The starting design is a 71-residue minibinder that lays a four-stranded sheet against a short helix and its flanking loops on a bacterial RidA family protein.

Target: MSINRLAPTALFFITLFIASYSFASDNKPAPSAERQVPVEYFNAPGAEQRNLPFSEAVRVGDLLFLSGKIGTVPGKQGLVKGGIQPETRQTMDNIKAVLERHGATMDHLVKCTVFLADIKEWAKMNEVYVTYFKHHKPARSALAASGLALDSRVEIECIASL

Starting design: MNAEAQAVAAVKEEFDRDEYDEVVAYPYGDGITVNAQYEDEDGDVHLYQFHVDRETGEVEQTFAQVVKAVR

A model of the two together, with the target as the first chain:
Amino acid sequence: MSINRLAPTALFFITLFIASYSFASDNKPAPSAERQVPVEYFNAPGAEQRNLPFSEAVRVGDLLFLSGKIGTVPGKQGLVKGGIQPETRQTMDNIKAVLERHGATMDHLVKCTVFLADIKEWAKMNEVYVTYFKHHKPARSALAASGLALDSRVEIECIASL
Amino acid sequence: MNAEAQAVAAVKEEFDRDEYDEVVAYPYGDGITVNAQYEDEDGDVHLYQFHVDRETGEVEQTFAQVVKAVR
């Protein structure tokens, strides 16, 4: 007489740690290979006829990089007369004019670098410089250089954020 | 009784230095900014900026830098 053995089946529940990846496939853009930031080069009015070896400004995305400016007077030869303070004023006015051609103002400036022919003119330069910034002051470096174009007392280059 | 001249006098008194080569003062913010500088005997240029409270005359040095002489 065969007795059927009853074997208790121990069910061991292994919890599947893999929850789900029904959405593992995604359509995100390729990493790191985002498109190149747009770059545009702008000449000063009349620069092509003068064969100048530089742009007036270069736009990289939302940043506008300006060539350095000195105290030359629009429509005239040479620098404004009177030394550091008249030259600082004319230099800042020339920067402002470039910004206006690009739909910007002095408030868009985020960085300026001041090159002085003589570091001892720093305080007199500051007196004029601060009058150009009503709301915000850009980050700034100021330093002496051994010589500037046209024997200028000051040259200023700036970067704007549009 | 020029406010800029009073601010310069306050800076010279508090920092005990009466020999700057150049001093420039102008209104800025809620006070007077005083820029002061001198060249030392090594040719190094010392640059200072001070803020002078317009009402109290309190002086604070807000910037200092030494620019080394070029050989």

The binder's first strand runs along target residues Ala123 to Val130 and reaches Lys137, while the other three gather around the target's Ile119, Lys120, Trp122 and Ala123. All structures here are models, and every statement about binding is a prediction drawn from them, with nothing measured.

## Mutant 1: positions 24, 28 and 37

In Val24→Ile/Tyr28→Trp/Gln37→Ile, the valine touches target Ala123, Lys124 and Glu127. The tyrosine meets target Val130 and hydrogen-bonds to Lys137, and the glutamine bonds to the backbone of Lys120 and Ala123.

The combination is expected to help and becomes the running best. Those hydrogen bonds go, but Trp28 reaches target Phe133, Ile37 reaches Trp122, and Ile24 keeps the same neighbors. Broader nonpolar contact probably outweighs the loss.

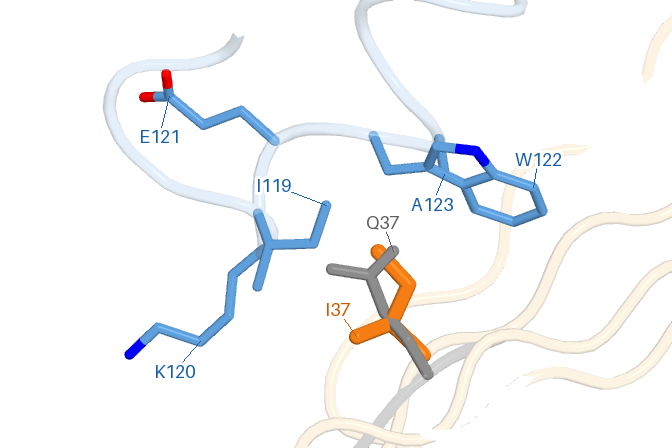
Gln37→Ile beside target Lys120, Trp122 and Ala123, with the old side chain gray, the new one orange and target residues blue. In every panel, a dashed line is a polar contact in that particular model; a bond that most other predictions lack is treated as absent in the text.

## Mutant 2: positions 26, 35 and 39

Tyr26→Ala/Asn35→His/Glu39→Asp changes a ring lying over target Asn126, Glu127 and Val130, an asparagine against Trp122 and Ala123, and the salt-bridge partner of Lys120.

This is expected to hurt badly. Asp39 keeps the bridge and His35 adds a hydrogen bond to target Asn126, but Ala26 hardly reaches the helix, making the missing ring the likeliest cause.

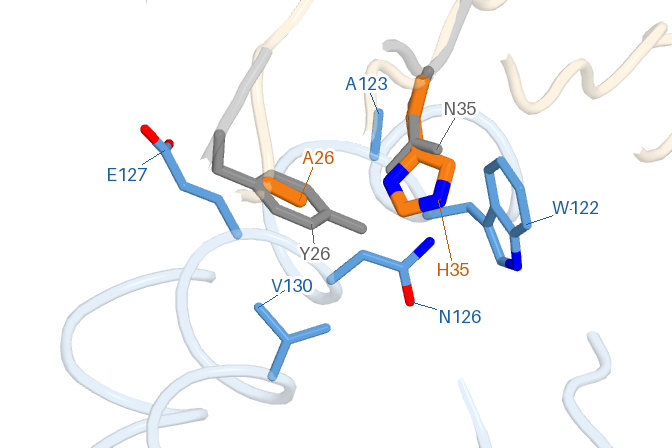
Asn35→His and Tyr26→Ala with target Trp122, Asn126, Glu127 and Val130.

## Mutant 3: positions 22, 24 and 47

Before Glu22→Tyr/Ile24→Tyr/Leu47→Val, the glutamate pairs with target Lys124, the isoleucine sits beside that lysine, and the leucine contacts Ile119 and Trp122.

The change is expected to hurt severely, and the model cannot place the binder reliably. A lost charge pair, crowding by two rings or the shorter Val47 could each contribute.

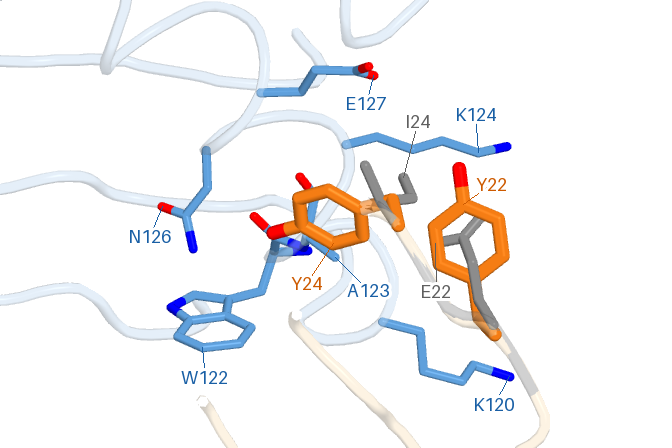
Glu22→Tyr and Ile24→Tyr overlaid on the earlier design's pose, near target Ala123, Lys124 and Glu127.

## Mutant 4: position 49

Gln49→Glu alters a residue that only grazes target Trp122.

It is expected to help and joins the running best. Glu49 still just brushes the ring, but binder Asn35 now hydrogen-bonds to target Asn126. The benefit may be indirect, or the negative charge may suit this lysine-rich patch.

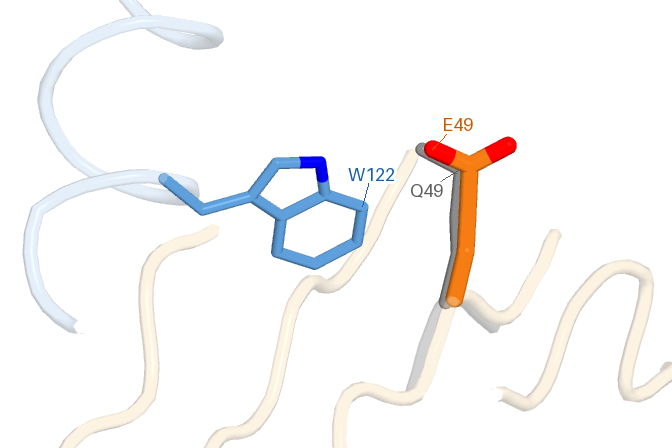
Gln49→Glu near target Trp122.

## Mutant 5: position 38

Tyr38→Arg replaces a second-strand residue with no lasting target contact.

Predicted binding stays about level, and the mutation is dropped. The arginine finds no partner on the target either.

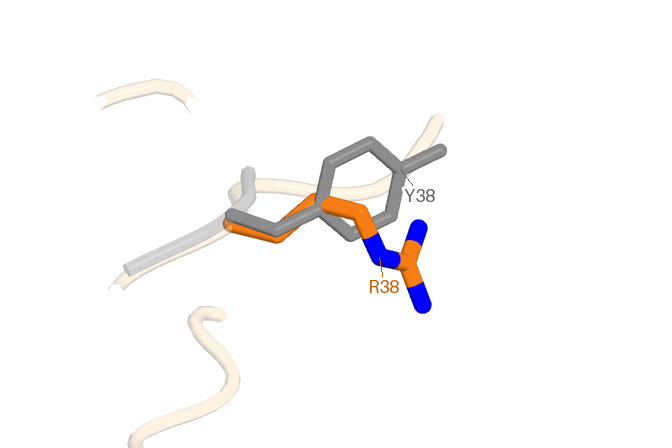
Tyr38→Arg, with no target residue close enough to draw.

## Mutant 6: position 29

Gly29→Arg adds a long side chain to a loop position that does not engage the target.

Little difference is expected, so the glycine stays. Arg29 only skims target His135, apparently too lightly to matter.

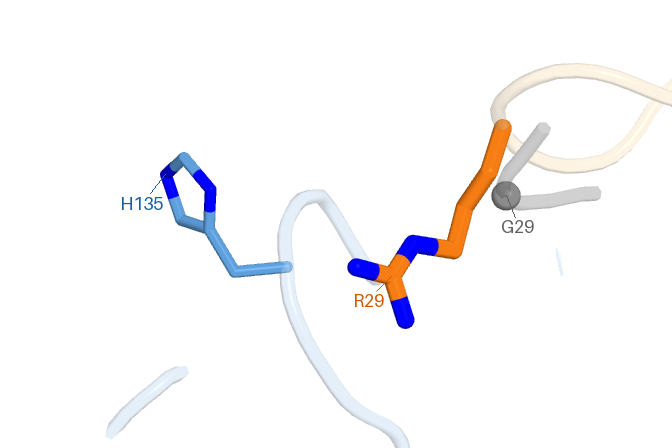
Gly29→Arg near target His135.

## Mutant 7: positions 22, 26 and 37

Glu22→Ser/Tyr26→Arg/Ile37→Gln changes the partner of target Lys124, the ring over the helix, and the isoleucine against Lys120, Trp122 and Ala123.

Together they are expected to hurt greatly, and no dependable binding arrangement emerges. Giving up a salt bridge and two nonpolar contacts at once is probably too much.

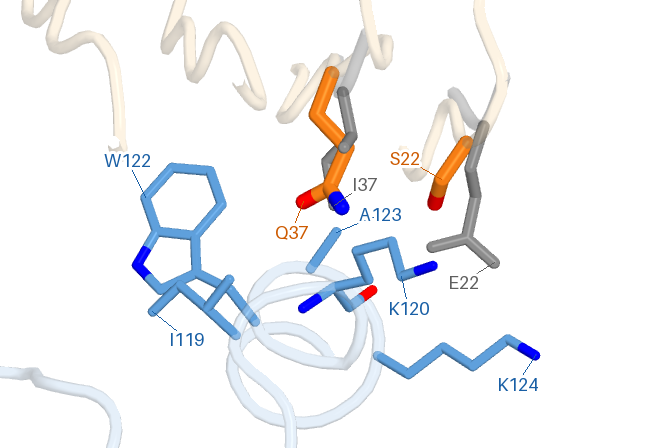
Ile37→Gln and Glu22→Ser overlaid on the earlier design's pose, near target Lys120, Trp122 and Lys124.

## Mutant 8: position 15

Phe15→Tyr adds a hydroxyl to a loop residue outside the interface.

It is expected neither to help nor to hurt, and is not kept. The tyrosine likewise stays clear of the target.

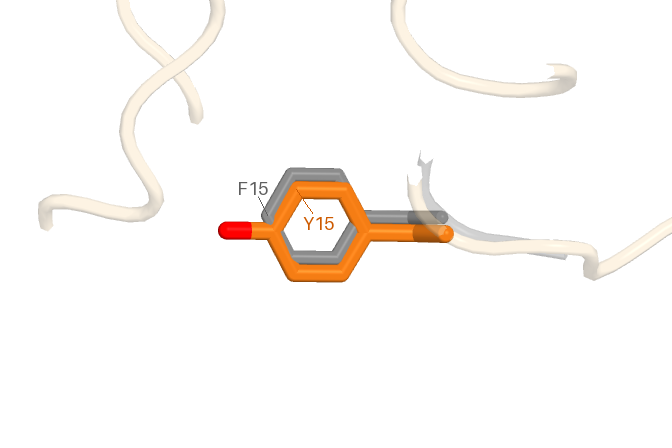
Phe15→Tyr, with no target residue in range.

## Mutant 9: positions 24, 37 and 69

Ile24→Val/Ile37→Gln/Ala69→Val restores two starting residues where isoleucines cover target Lys120 and Trp122 through Lys124, and changes a non-contacting loop alanine.

The set is expected to hurt. Gln37 regains its backbone hydrogen bonds but leaves target Trp122, Val24 loses Lys124, and Val69 adds no contact. Since Trp28 remains, one or both isoleucines probably contributed to the first mutant's gain.

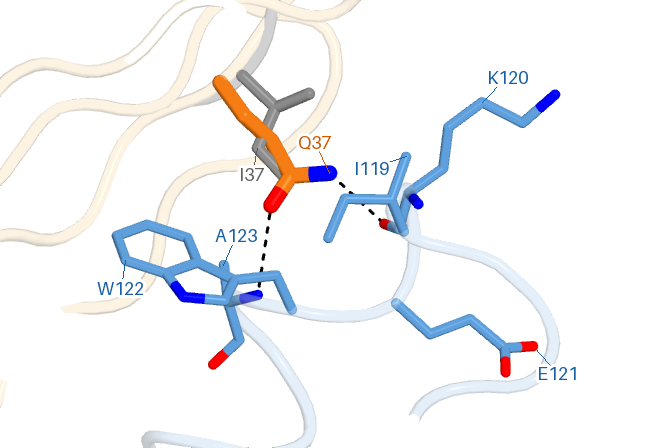
Ile37→Gln beside target Lys120, Trp122 and Ala123.

## Mutant 10: positions 2, 29 and 51

Asn2→Ser/Gly29→Arg/His51→Glu changes three residues, none in steady contact with the target.

This trio is expected to help, and all three enter the running best. Arg29 now hydrogen-bonds to the backbone of target His135, while Ser2 and Glu51 make no contact. The bond is a plausible contributor, but the arginine alone made little difference, so its companions may matter in ways the contacts do not show.

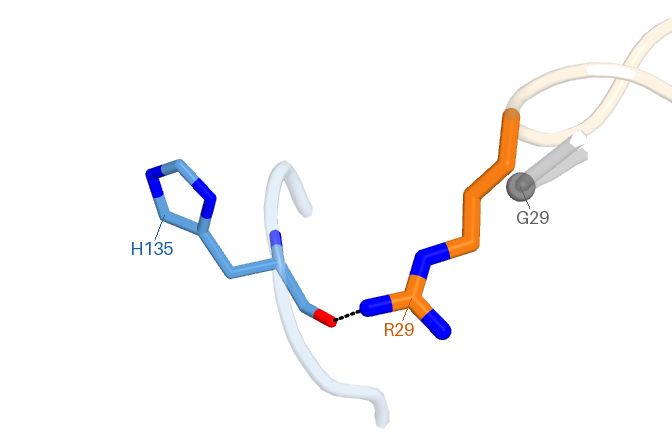
Gly29→Arg beside target His135.

## Mutant 11: positions 37, 47 and 63

Ile37→Glu/Leu47→Ile/Phe63→Asp replaces three hydrophobic residues that all touch target Trp122.

It is expected to hurt heavily, with the binder's placement left uncertain. Burying two carboxylates around a tryptophan would be costly, since they must shed water without gaining good partners.

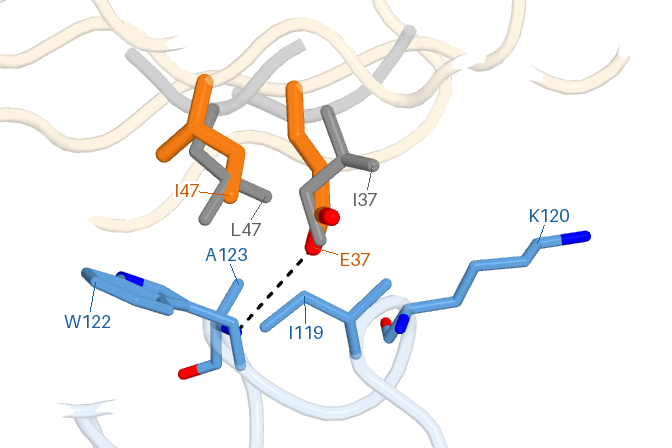
Ile37→Glu and Leu47→Ile with target Ile119, Lys120 and Trp122.

## Mutant 12: positions 24, 47 and 63

In Ile24→Glu/Leu47→Ser/Phe63→Ile, the first residue lies against target Ala123, Lys124 and Glu127, and the other two against Trp122, with the leucine also meeting Ile119.

Here the mutations are expected to hurt sharply, and the model settles on no trustworthy complex. Smaller side chains probably uncover target Trp122, and Glu24 may be repelled by Glu127.

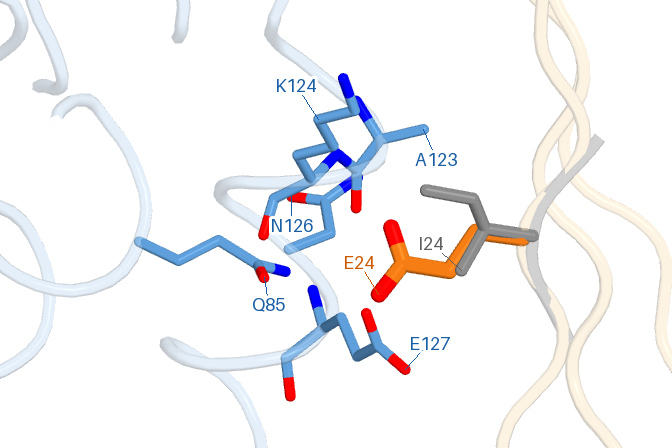
Ile24→Glu overlaid on the earlier design's pose, near target Ala123, Lys124 and Glu127.

## Mutant 13: position 6

Gln6→Arg falls in the binder's helix, at a position that makes no target contact.

No real change is expected, and the running best stands. The arginine also remains out of contact.

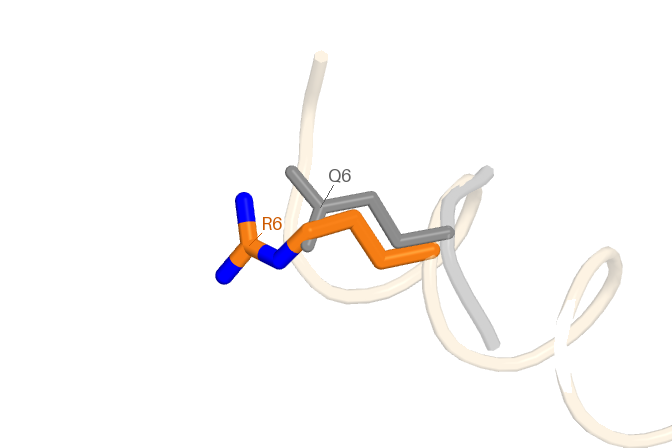
Gln6→Arg, with no target residue near enough to show.

## Mutant 14: position 22

Glu22→Ile puts a hydrocarbon in place of the salt-bridge partner of target Lys124.

The swap is expected to hurt. Ile22 leans on target Lys120 instead, binder Trp28 trades Phe133 for Val130, and Ile37 loses Ala123. The charge pair may therefore help hold the whole sheet in position.

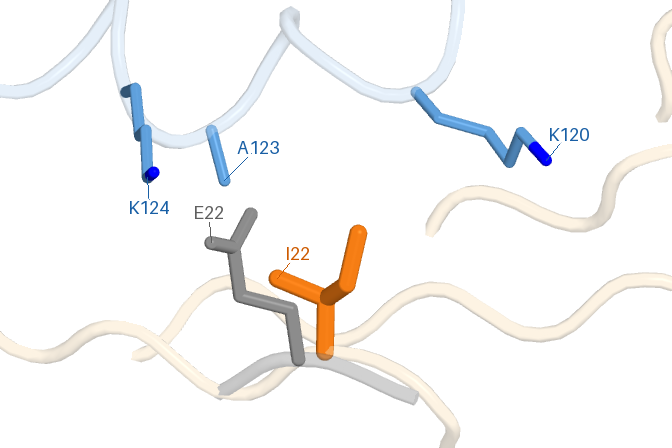
Glu22→Ile with target Lys120, Ala123 and Lys124.

## Mutant 15: positions 29, 45 and 49

Arg29→His/Val45→Gln/Glu49→Leu alters the hydrogen-bond donor to target His135, a valine against Ile119 and Lys120, and the glutamate at the edge of Trp122.

The result is expected to hurt a great deal. Leu49 contacts target Trp122 more fully and Gln45 keeps its neighbors, but His29 loses the backbone bond. Binder Asn35 also leaves Trp122, and Glu39 loses its bridge to Lys120. These scattered polar losses probably outweigh the added packing.

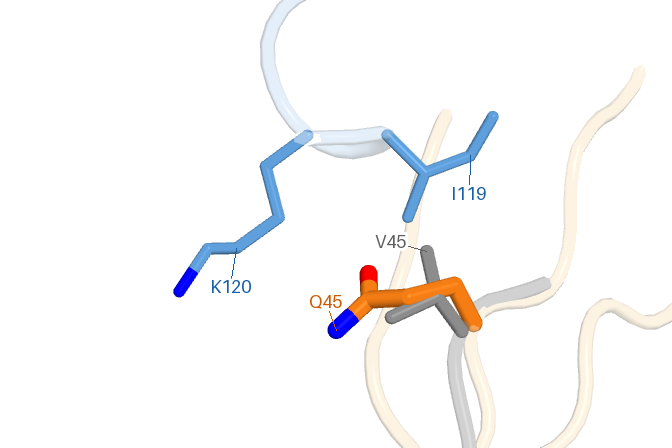
Val45→Gln beside target Ile119 and Lys120.

## Mutant 16: positions 26, 29 and 48

Tyr26→Arg/Arg29→Tyr/Tyr48→Phe changes the ring spanning target Asn126, Glu127 and Val130, the arginine bonded to His135, and a tyrosine marginally touching Trp122.

These are expected to hurt substantially. Arg26 retains only target Val130, forming no bridge to Glu127, and Tyr29 merely brushes Lys134 and His135. Binder Trp28 slips off Phe133, while Phe48 remains marginal. This end of the interface appears to loosen.

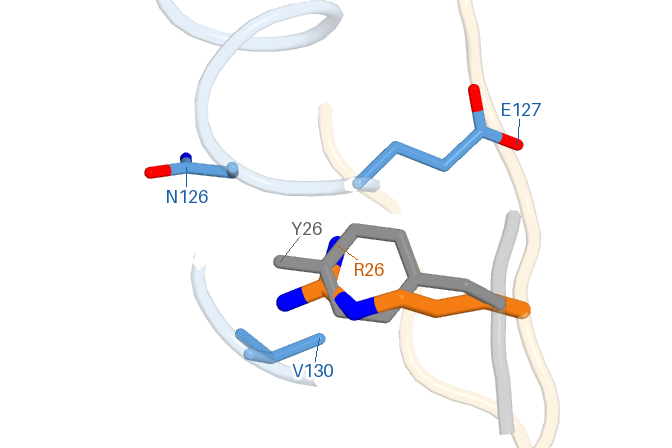
Tyr26→Arg with target Asn126, Glu127 and Val130.

## What the predictions favor

The best design overall is mutant 10, carrying Asn2→Ser/Val24→Ile/Tyr28→Trp/Gly29→Arg/Gln37→Ile/Gln49→Glu/His51→Glu. It is predicted to bind far better than the start, with a confidently modeled interface.

Final design: MSAEAQAVAAVKEEFDRDEYDEVIAYPWRDGITVNAIYEDEDGDVHLYEFEVDRETGEVEQTFAQVVKAVR

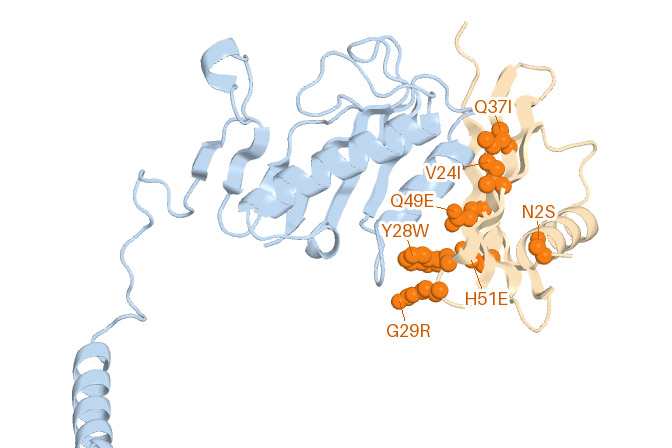
The final complex, with the target pale blue, the binder pale orange and side chains that differ from the start as orange spheres.

The predictions favor a hydrophobic cover for target Ile119, Trp122 and Ala123, supplied by binder Ile37, Val45, Leu47, Phe63 and Val67. Along the helix and following loop, they favor Ile24 and broad rings at 26 and 28, reaching target Val130 and Phe133.

Around this core, they favor acidic residues at binder positions 22 and 39 to pair with target Lys124 and Lys120, along with Glu49. Binder Asn35 and Arg29 add hydrogen bonds to target Asn126 and the His135 backbone.

They disfavor removing the acid at 22 and, on the evidence of combined mutations only, replacing Tyr26 or putting small or charged residues at 37, 47 and 63 around target Trp122. Single changes away from the interface are expected to offer little.